A phenylalanine on one helix of the plasmid maintenance system antidote protein lay at the heart of this binding site, with two glutamates just before it in the chain and a proline and a leucine just after. The binder was a nanobody, a single antibody domain with three binding loops, CDR1 to CDR3.

Target sequence: MSTSPTTTPDWERSRTSNREPDRSRGNEAERRPGEYLSTPGEILKEEFLEPLHISNYRLAKAIGVSETAVGEIVNGKRRISVAMAHRLGRALGTTPEFWMNLQRDWDVFTFDAATIGDITPLVNP

Starting nanobody: QLQLVESGGGLVQAGGSMRLSCAASRNFDLNIVGWHRQAPGKQRELVAKIIGDEIVYADSVKGRFTISRDNTKNTVYLQMNSLKVEDTAVYYCAALNYDTARRYWGQGTQVTVSS

Computed backbone of the complex, before any changes:
């Protein structure tokens, strides 16, 4: 009997592979087993816009921004600002914190910690 | 750590009914949850999804399937009525953590509809 994964399925990884930060295979930021982190734009598109049948144009009109701004966020080319998080929250029924937490988690996850040199701890764990 | 566990699948005759359950292993905000399915040789597709107060269904299941949630039990349900052979698939529960926005998937449960 095959078991379904309790983690991100292969199709989801394949679907989003070219959205990950450009990193060499040996220097990729750690991914915890069972978790796959999406860009804020992927979440906006895949969890809200597509299921609700909301186009980038319709969202842009509703929140008073350019369609280009929405498109760049969806495609991962533009960060979600605090102002944008409030606009998205109003339109989609989330808190602004939902969007800011997405952006924070993406930024922390994709940072290549190997670029930081040796640092002697001031506080032992 | 969050786990989603599906149950309720099995064999059912065409025209029959079945209810799938998806239990979260700990208290979890069920604002963004849904069901997907994958038939042999086909791509996984969305079946039903709850997004806050909005509910969406795939066209192929509208009027026959109903998604619901019980936050006191940390459980999402899929009631499937008037089942067709074409509904045969592995059904997966999915949830988006409202705080971290991480996606979680269950292991899947087989639904087989015989004619």
């Amino acid at each position: 009997m095959s078991t379904s994964p309790t983690t991100t399925p292969d199709w989801e990884r394949s679907r989003t592979s070219n959205r990950e930060p450009d990193r060499s295979r040996g220097n990729e930021a750690e991914r915890r087993p069972g978790e796959y982190l999406s860009t804020p734009g992927e979440i906006l598109k895949e969890e809200f816009l597509e299921p609700l049948h909301i186009s980038n144009y319709r969202l842009a009109k509703a929140i008073g921004v350019s369609e280009t701004a929405v498109g760049e966020i969806v495609n991962g080319k533009r960060r979600i600002s605090v102002a944008m998080a409030h606009r998205l929250g109003r339109a989609l029924g989330t808190t602004p914190e939902f969007w800011m937490n997405l952006q924070r988690d993406w930024d922390v996850f994709t940072f290549d910690a190997a670029t930081i040199g040796d640092i002697t701890p001031l506080v032992n764990p | 750590q969050l786990q989603l566990v599906e149950s309720g699948g099995g064999l059912v005759q065409a025209g029959g009914s079945m209810r799938l359950s998806c239990a979260a292993s700990r208290n979890f905000d069920l604002n963004i949850v849904g069901w997907h399915r994958q038939a042999p040789g086909k791509q996984r597709e969305l079946v039903a999804k709850i997004i806050g107060d909005e509910i969406v269904y795939a066209d192929s299941v509208k009027g026959r399937f109903t998604i619901s949630r019980d936050n006191t039990k940390n459980t999402v349900y899929l009631q499937m009525n008037s089942l067709k052979v074409e509904d045969t698939a592995v059904y997966y529960c999915a949830a988006l953590n409202y705080d971290t926005a991480r996606r979680y998937w269950g292991q899947g449960t087989q639904v087989t509809v015989s004619s």

Every structure and binding effect described here was computed, and none was measured. Residues are numbered sequentially along each chain, without an antibody numbering scheme. Each candidate carried one edit to the incumbent, the best nanobody so far, and was ranked against it.

## Candidate 1: Ile51 to Leu

Ile51 to Leu left predicted binding basically where it was. The binder's isoleucine, in CDR2, rested against the target's Phe48 and Leu52. Leucine, an equally nonpolar isomer, reached the same pair, which may explain the tie. As the pose shifted, binder Arg103 gained a hydrogen bond to target Ser38, while binder Arg44 left target Trp11. The starting design remained the incumbent.

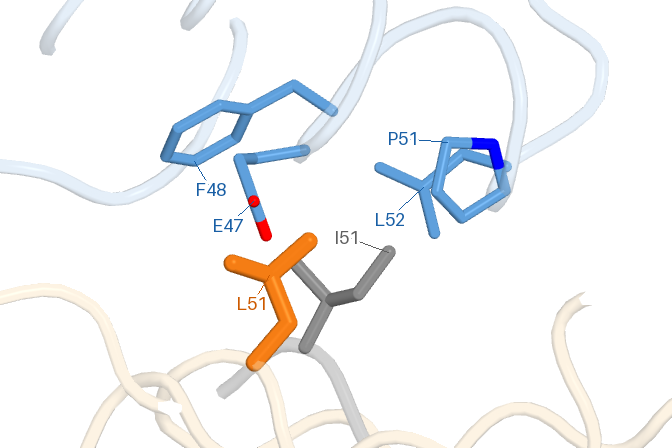
Ile51 to Leu near Phe48 and Leu52, with the old side chain gray, the new one orange and target residues blue. These views use one predicted model apiece and draw its polar contacts as dashes; the description keeps to bonds found in a majority of the models.

## Candidate 2: Gly52 to Asn

With Gly52 to Asn, computed binding came out stronger than for the incumbent. This CDR2 glycine had made no lasting contact, whereas asparagine hydrogen-bonded to the target backbone at Leu92 and Gly93. An amide is well suited to pairing with backbone groups, and these bonds probably outweighed losses elsewhere, including binder Lys49's bond to the backbone of target Glu47. The edit was carried forward.

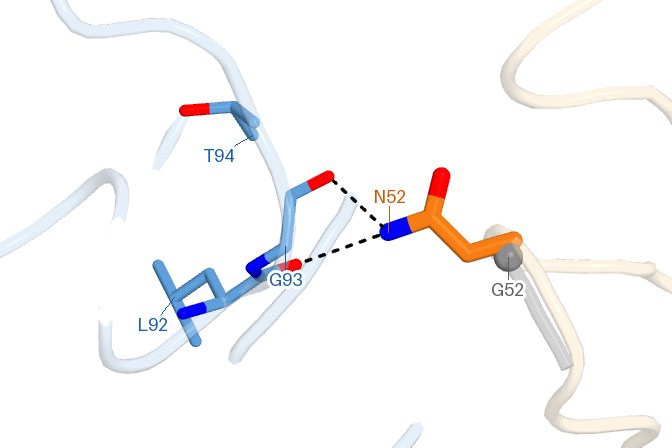
Gly52 to Asn beside target Leu92 and Gly93, with the old binder laid onto the new pose.

## Candidate 3: Ile32 to Lys

Following Ile32 to Lys, the binder was expected to hold the target far less tightly. The CDR1 isoleucine had leaned on the target's Phe48. The variant could not be placed reliably, so its contacts are unknown, but confining a long, charged side chain beside that ring may have been costly. The edit was dropped.

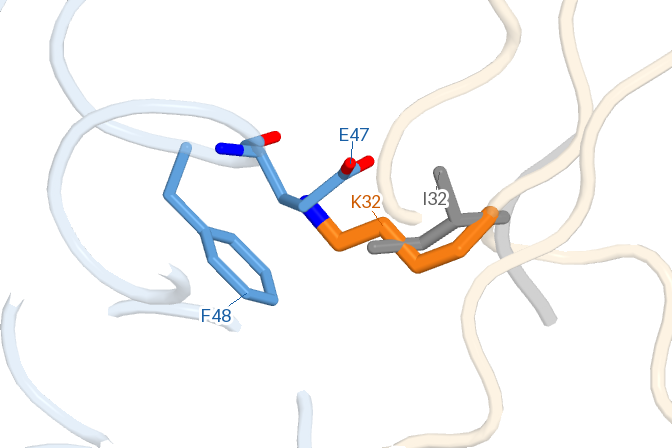
Ile32 to Lys near target Glu47 and Phe48, with the variant laid onto the earlier pose.

## Candidate 4: Arg103 to Gln

With Arg103 to Gln, the prediction was for less avid binding. The CDR3 arginine had formed salt bridges with the target's Glu12, Glu46 and Glu47. Neutral glutamine managed only a hydrogen bond to Glu47, suggesting that polarity could not replace positive charge at this acidic patch. Arginine stayed.

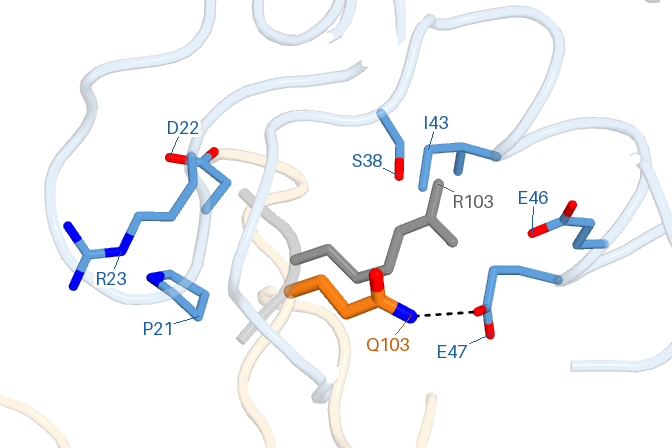
Arg103 to Gln near target Ile43, Glu46 and Glu47.

## Candidate 5: Ile51 to Leu

Ile51 to Leu, now alongside Asn52, pushed predicted binding downward. In this incumbent the isoleucine touched the target's Pro51 as well as Phe48 and Leu52, and leucine missed the proline. The earlier tie had involved no such loss, which may be why the same edit fared differently on a new background. Isoleucine was kept.

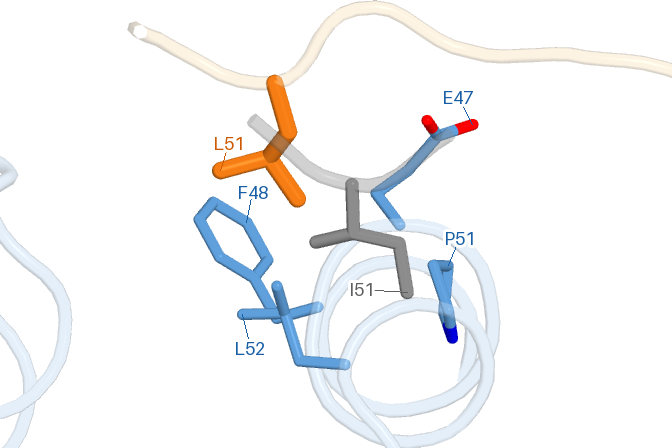
Ile51 to Leu among target Phe48, Pro51 and Leu52.

## Candidate 6: Ala101 to Met

With Ala101 to Met, modelled binding came out weaker than for the incumbent. Both side chains at this CDR3 position met the target's Phe98, Asn101 and Leu102, so methionine's length brought it no new partner. The pose shifted, adding contacts elsewhere but separating binder Tyr98 from target Thr94. That loss, or the cost of ordering a flexible chain, may have been responsible. Alanine stayed.

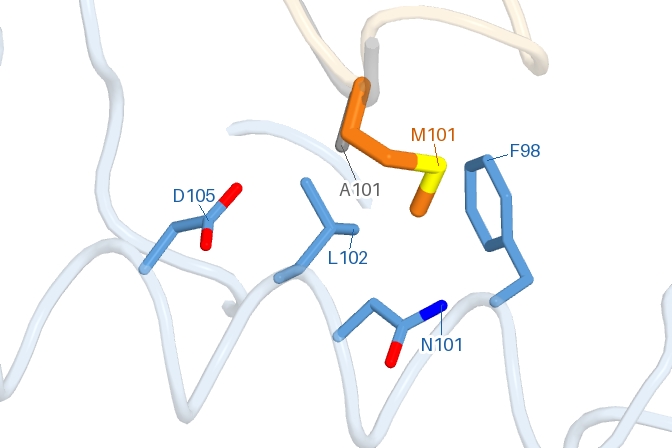
Ala101 to Met near target Phe98, Asn101 and Leu102, with the old binder laid onto the new pose.

## Candidate 7: Arg103 to Asp

Following Arg103 to Asp, the nanobody was predicted to bind far less tightly, and no dependable model of the complex emerged. Where glutamine had removed the charge facing the target's Glu12, Glu46 and Glu47, aspartate reversed it. Repulsion on top of lost salt bridges would account for the larger penalty. The incumbent stood.

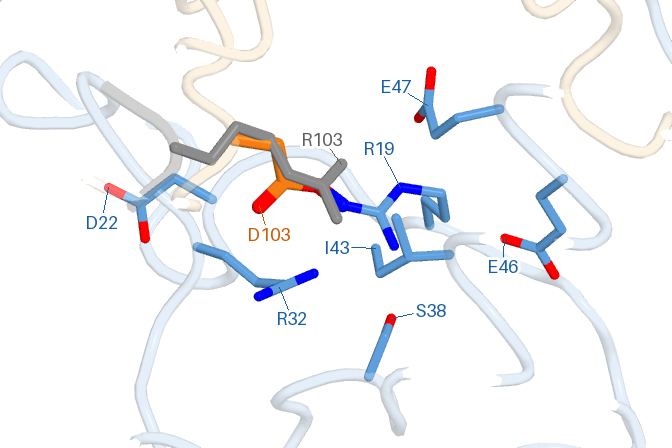
Arg103 to Asp with target Ser38, Ile43, Glu46 and Glu47.

## Candidate 8: Glu54 to Lys

With Glu54 to Lys, the binder was expected to engage the target more avidly. Both residues lay against the target's Leu52 from CDR2, so the contacts did not explain the gain. One possibility is that exchanging a negative charge for a positive one suited the site's acidic residues at longer range. Lys54 joined Asn52 in the incumbent.

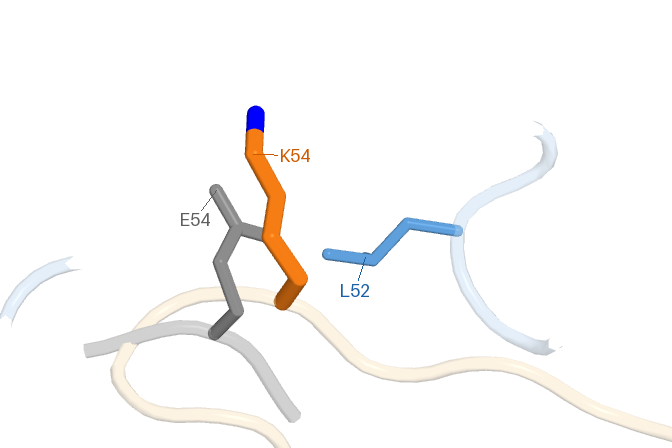
Glu54 to Lys beside target Leu52.

## Candidate 9: Leu96 to Asp

Leu96 to Asp drove predicted binding sharply downward. The CDR3 leucine had nestled against the target's Glu47 and Phe98, and the variant's position on the target was uncertain. A carboxylate would probably suit neither neighbour, repelling the glutamate while giving up water beside the aromatic ring. Leucine was retained.

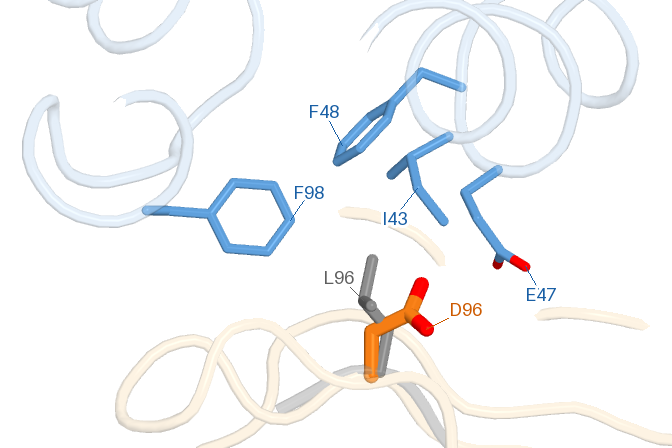
Leu96 to Asp near target Glu47, Phe48 and Phe98, with the variant laid onto the earlier pose.

## Candidate 10: Lys49 to Asn

With Lys49 to Asn, computed binding came out far weaker than for the incumbent. This CDR2 lysine had done two jobs, forming a salt bridge with target Glu47 and lying against target Pro51. No trustworthy arrangement was found for the variant, but short, neutral asparagine presumably lacked both the charge and the reach. Lysine stayed.

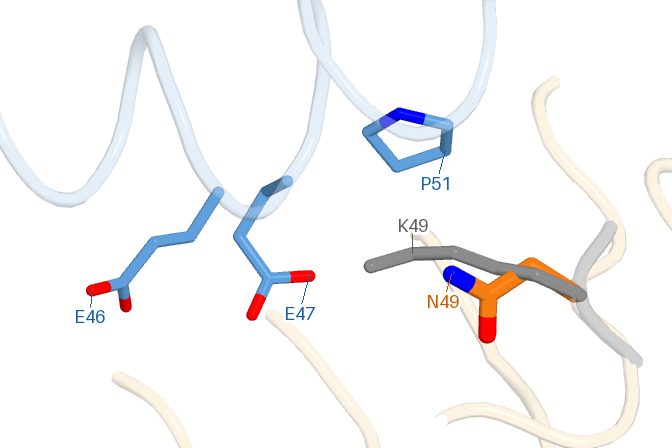
Lys49 to Asn near target Glu47 and Pro51, with the variant laid onto the earlier pose.

## Candidate 11: Asn52 to Arg

Following Asn52 to Arg, the binder was predicted to hold on less tightly. Arginine preserved the hydrogen bond to the target's Gly93 backbone, and other backbone bonds appeared elsewhere. However, the binder's Ile51, Tyr98 and Ala101 lost touch with the target's Pro51, Phe98 and Asn101, respectively. Accommodating the longer side chain seemed to loosen the wider fit, and asparagine was kept.

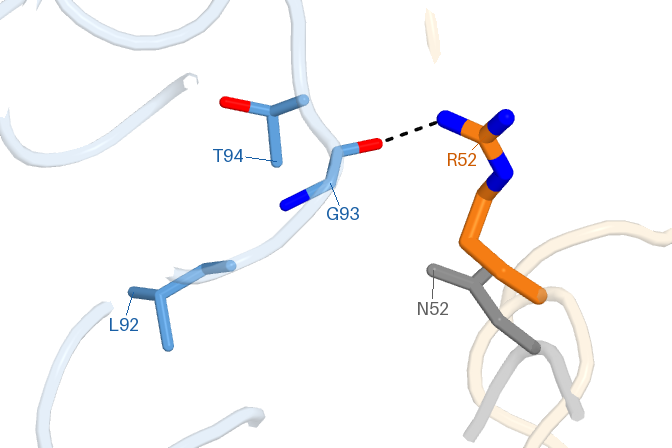
Asn52 to Arg beside target Leu92, Gly93 and Thr94.

## Candidate 12: Tyr104 to Lys

With Tyr104 to Lys, the modelling suggested that the nanobody might well bind just as before. The CDR3 tyrosine had only grazed the target's Arg31, and lysine found no consistent partner. There was apparently little for this side chain to lose or gain. The incumbent was unchanged.

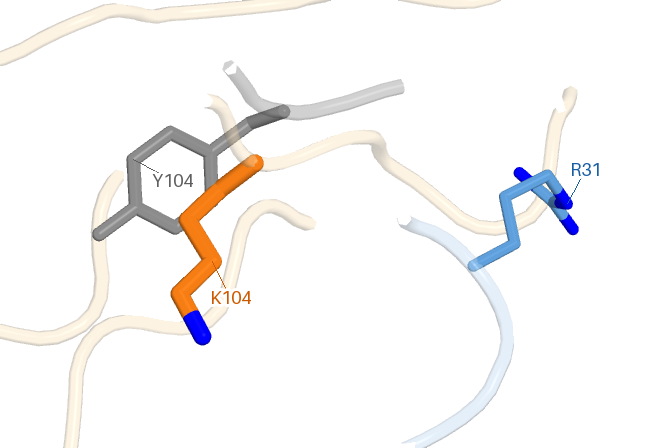
Tyr104 to Lys near target Arg31.

## Candidate 13: Ile32 to Asn

Ile32 to Asn pushed predicted binding upward. Isoleucine had pressed against the target's Phe48, while asparagine merely brushed it and Glu47, so its own contacts offered little explanation. In the shifted pose, however, binder Tyr98 reached Phe48. A compact, neutral residue may have allowed the two rings to meet without the burden of lysine's length and charge. Asn32 was carried forward with Asn52 and Lys54.

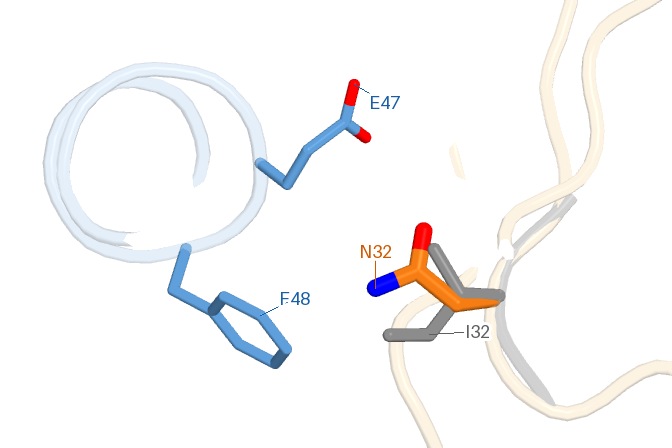
Ile32 to Asn near target Glu47 and Phe48, with the old binder laid onto the new pose.

## Candidate 14: Ile51 to Met

With Ile51 to Met, modelled binding came out far weaker than for the incumbent. Like leucine, methionine met the target's Phe48 and Leu52 but missed Pro51. Binder Asn52 also lost its bond to the target's Leu92 backbone, and binder Tyr98 parted from Phe48. All three residues tried here were hydrophobic, so isoleucine's particular branched shape probably mattered. It was retained.

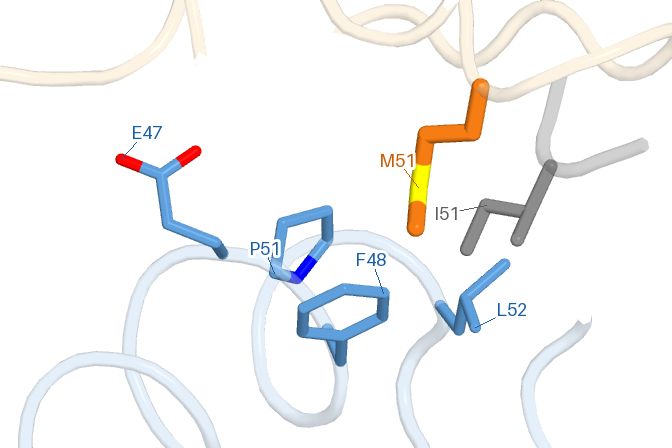
Ile51 to Met among target Phe48, Pro51 and Leu52.

## Candidate 15: Arg103 to Gln

Following Arg103 to Gln on this later incumbent, the binder was expected to bind far less tightly. The salt bridges to the target's Glu46 and Glu47 disappeared and the nanobody adopted a different pose, with glutamine touching target Leu37 and Ser38 and hydrogen-bonding to the latter's backbone. The charge therefore seemed to help position the whole binder. Arginine stayed.

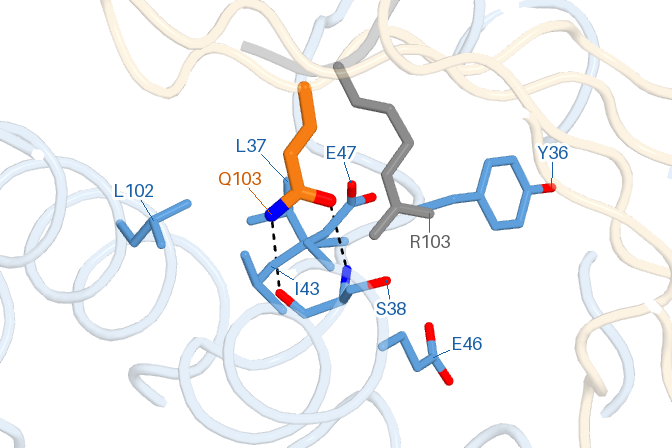
Arg103 to Gln with target Leu37, Ser38, Glu46 and Glu47.

## Candidate 16: Tyr98 to Phe

With Tyr98 to Phe, the prediction was for much less avid binding. The edit removed only a hydroxyl from CDR3, and the ring still met the target's Phe48, Thr94 and Phe98. Elsewhere, binder Asn52 lost its bond to the backbone of target Leu92, and binder Ala101 left target Asn101. The hydroxyl may have helped set the pose, though the contacts did not fully explain so large a drop. Tyrosine was kept.

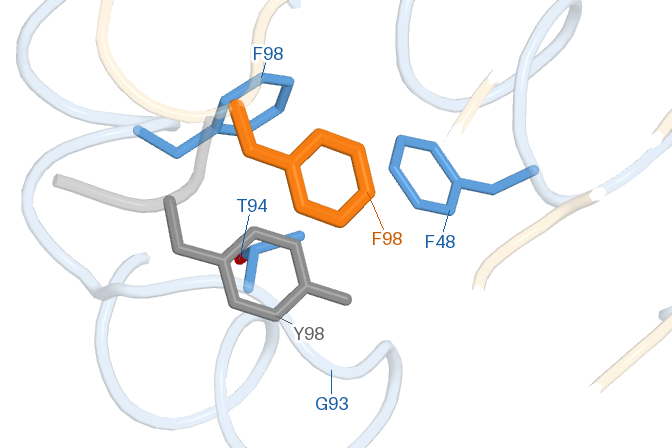
Tyr98 to Phe among target Phe48, Thr94 and Phe98.

## Candidate 17: Ala101 to Lys

Ala101 to Lys moved computed binding downward. Lysine kept alanine's contacts with the target's Phe98, Asn101 and Leu102 and added a salt bridge to its Asp105, but also approached its positively charged Arg104. That repulsion, perhaps with the cost of restraining another flexible chain, may have outweighed both the bridge and the contacts gained elsewhere. The edit was dropped.

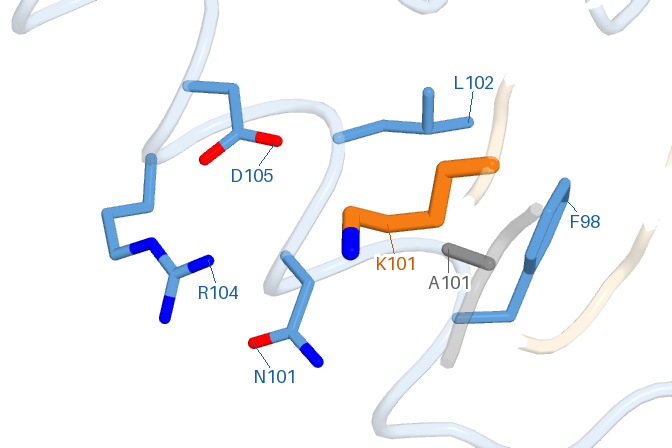
Ala101 to Lys near target Phe98, Arg104 and Asp105.

## Candidate 18: Ala101 to Tyr

With Ala101 to Tyr, predicted binding came out about equal to the incumbent's. Tyrosine retained alanine's partners, touched target Asp105 and hydrogen-bonded to target Arg104. Since a large ring was tolerated, bulk alone was unlikely to explain the methionine and lysine results. The extra contacts brought no clear advantage, and alanine stayed.

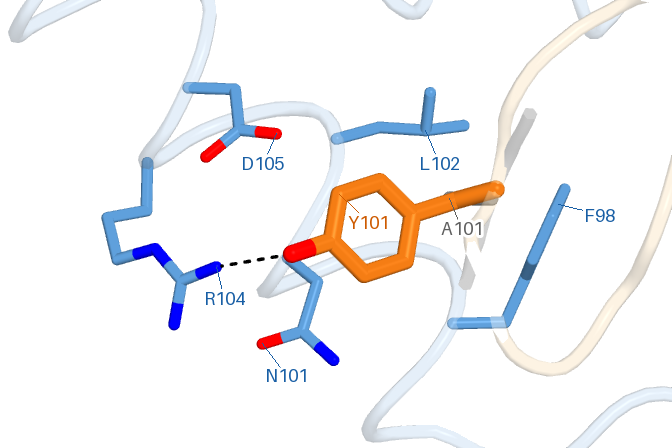
Ala101 to Tyr near target Phe98, Arg104 and Asp105.

## What the predictions favored

The best design overall combined Ile32 to Asn, Gly52 to Asn and Glu54 to Lys. Its predicted binding ranked far above that of the start, and its interface was modelled with confidence.

Final nanobody: QLQLVESGGGLVQAGGSMRLSCAASRNFDLNNVGWHRQAPGKQRELVAKIINDKIVYADSVKGRFTISRDNTKNTVYLQMNSLKVEDTAVYYCAALNYDTARRYWGQGTQVTVSS

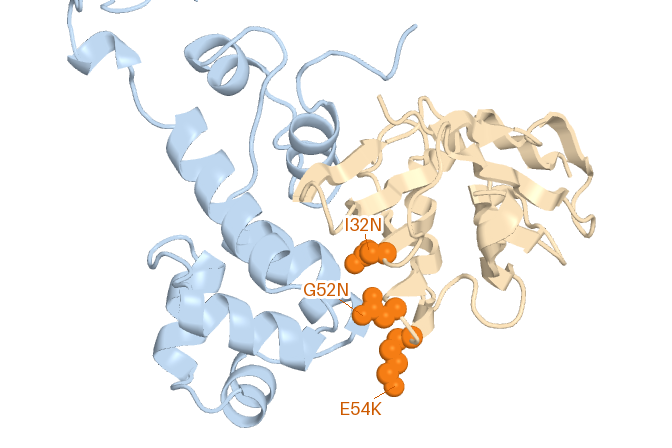
The whole final complex, with the target pale blue, the binder pale orange and its changed side chains, Asn32, Asn52 and Lys54, as orange spheres.

The predictions favored positive charge facing the target's Glu46 and Glu47, supplied by binder Arg103 to both and by Lys49 to Glu47. Next to this, they favored closely fitted side chains over the target's Phe48, Pro51, Leu52 and Phe98: isoleucine at binder position 51, leucine at 96 and tyrosine, with its hydroxyl, at 98.

Around that core, the preferred binder had asparagine at 52 to bond with the target backbone, a compact, neutral asparagine at 32, and lysine over glutamate at 54. Alanine sufficed at 101, where tyrosine was also tolerated, and position 104 accepted either tyrosine or lysine.

The predictions argued against removing the binder's positive charge at 49 or 103, introducing lysine at 32 or aspartate at 96, and placing long, flexible side chains at 52 or 101. Even conservative edits at 51 and 98 could carry a large predicted cost, apparently because small changes there disturbed contacts elsewhere in the interface.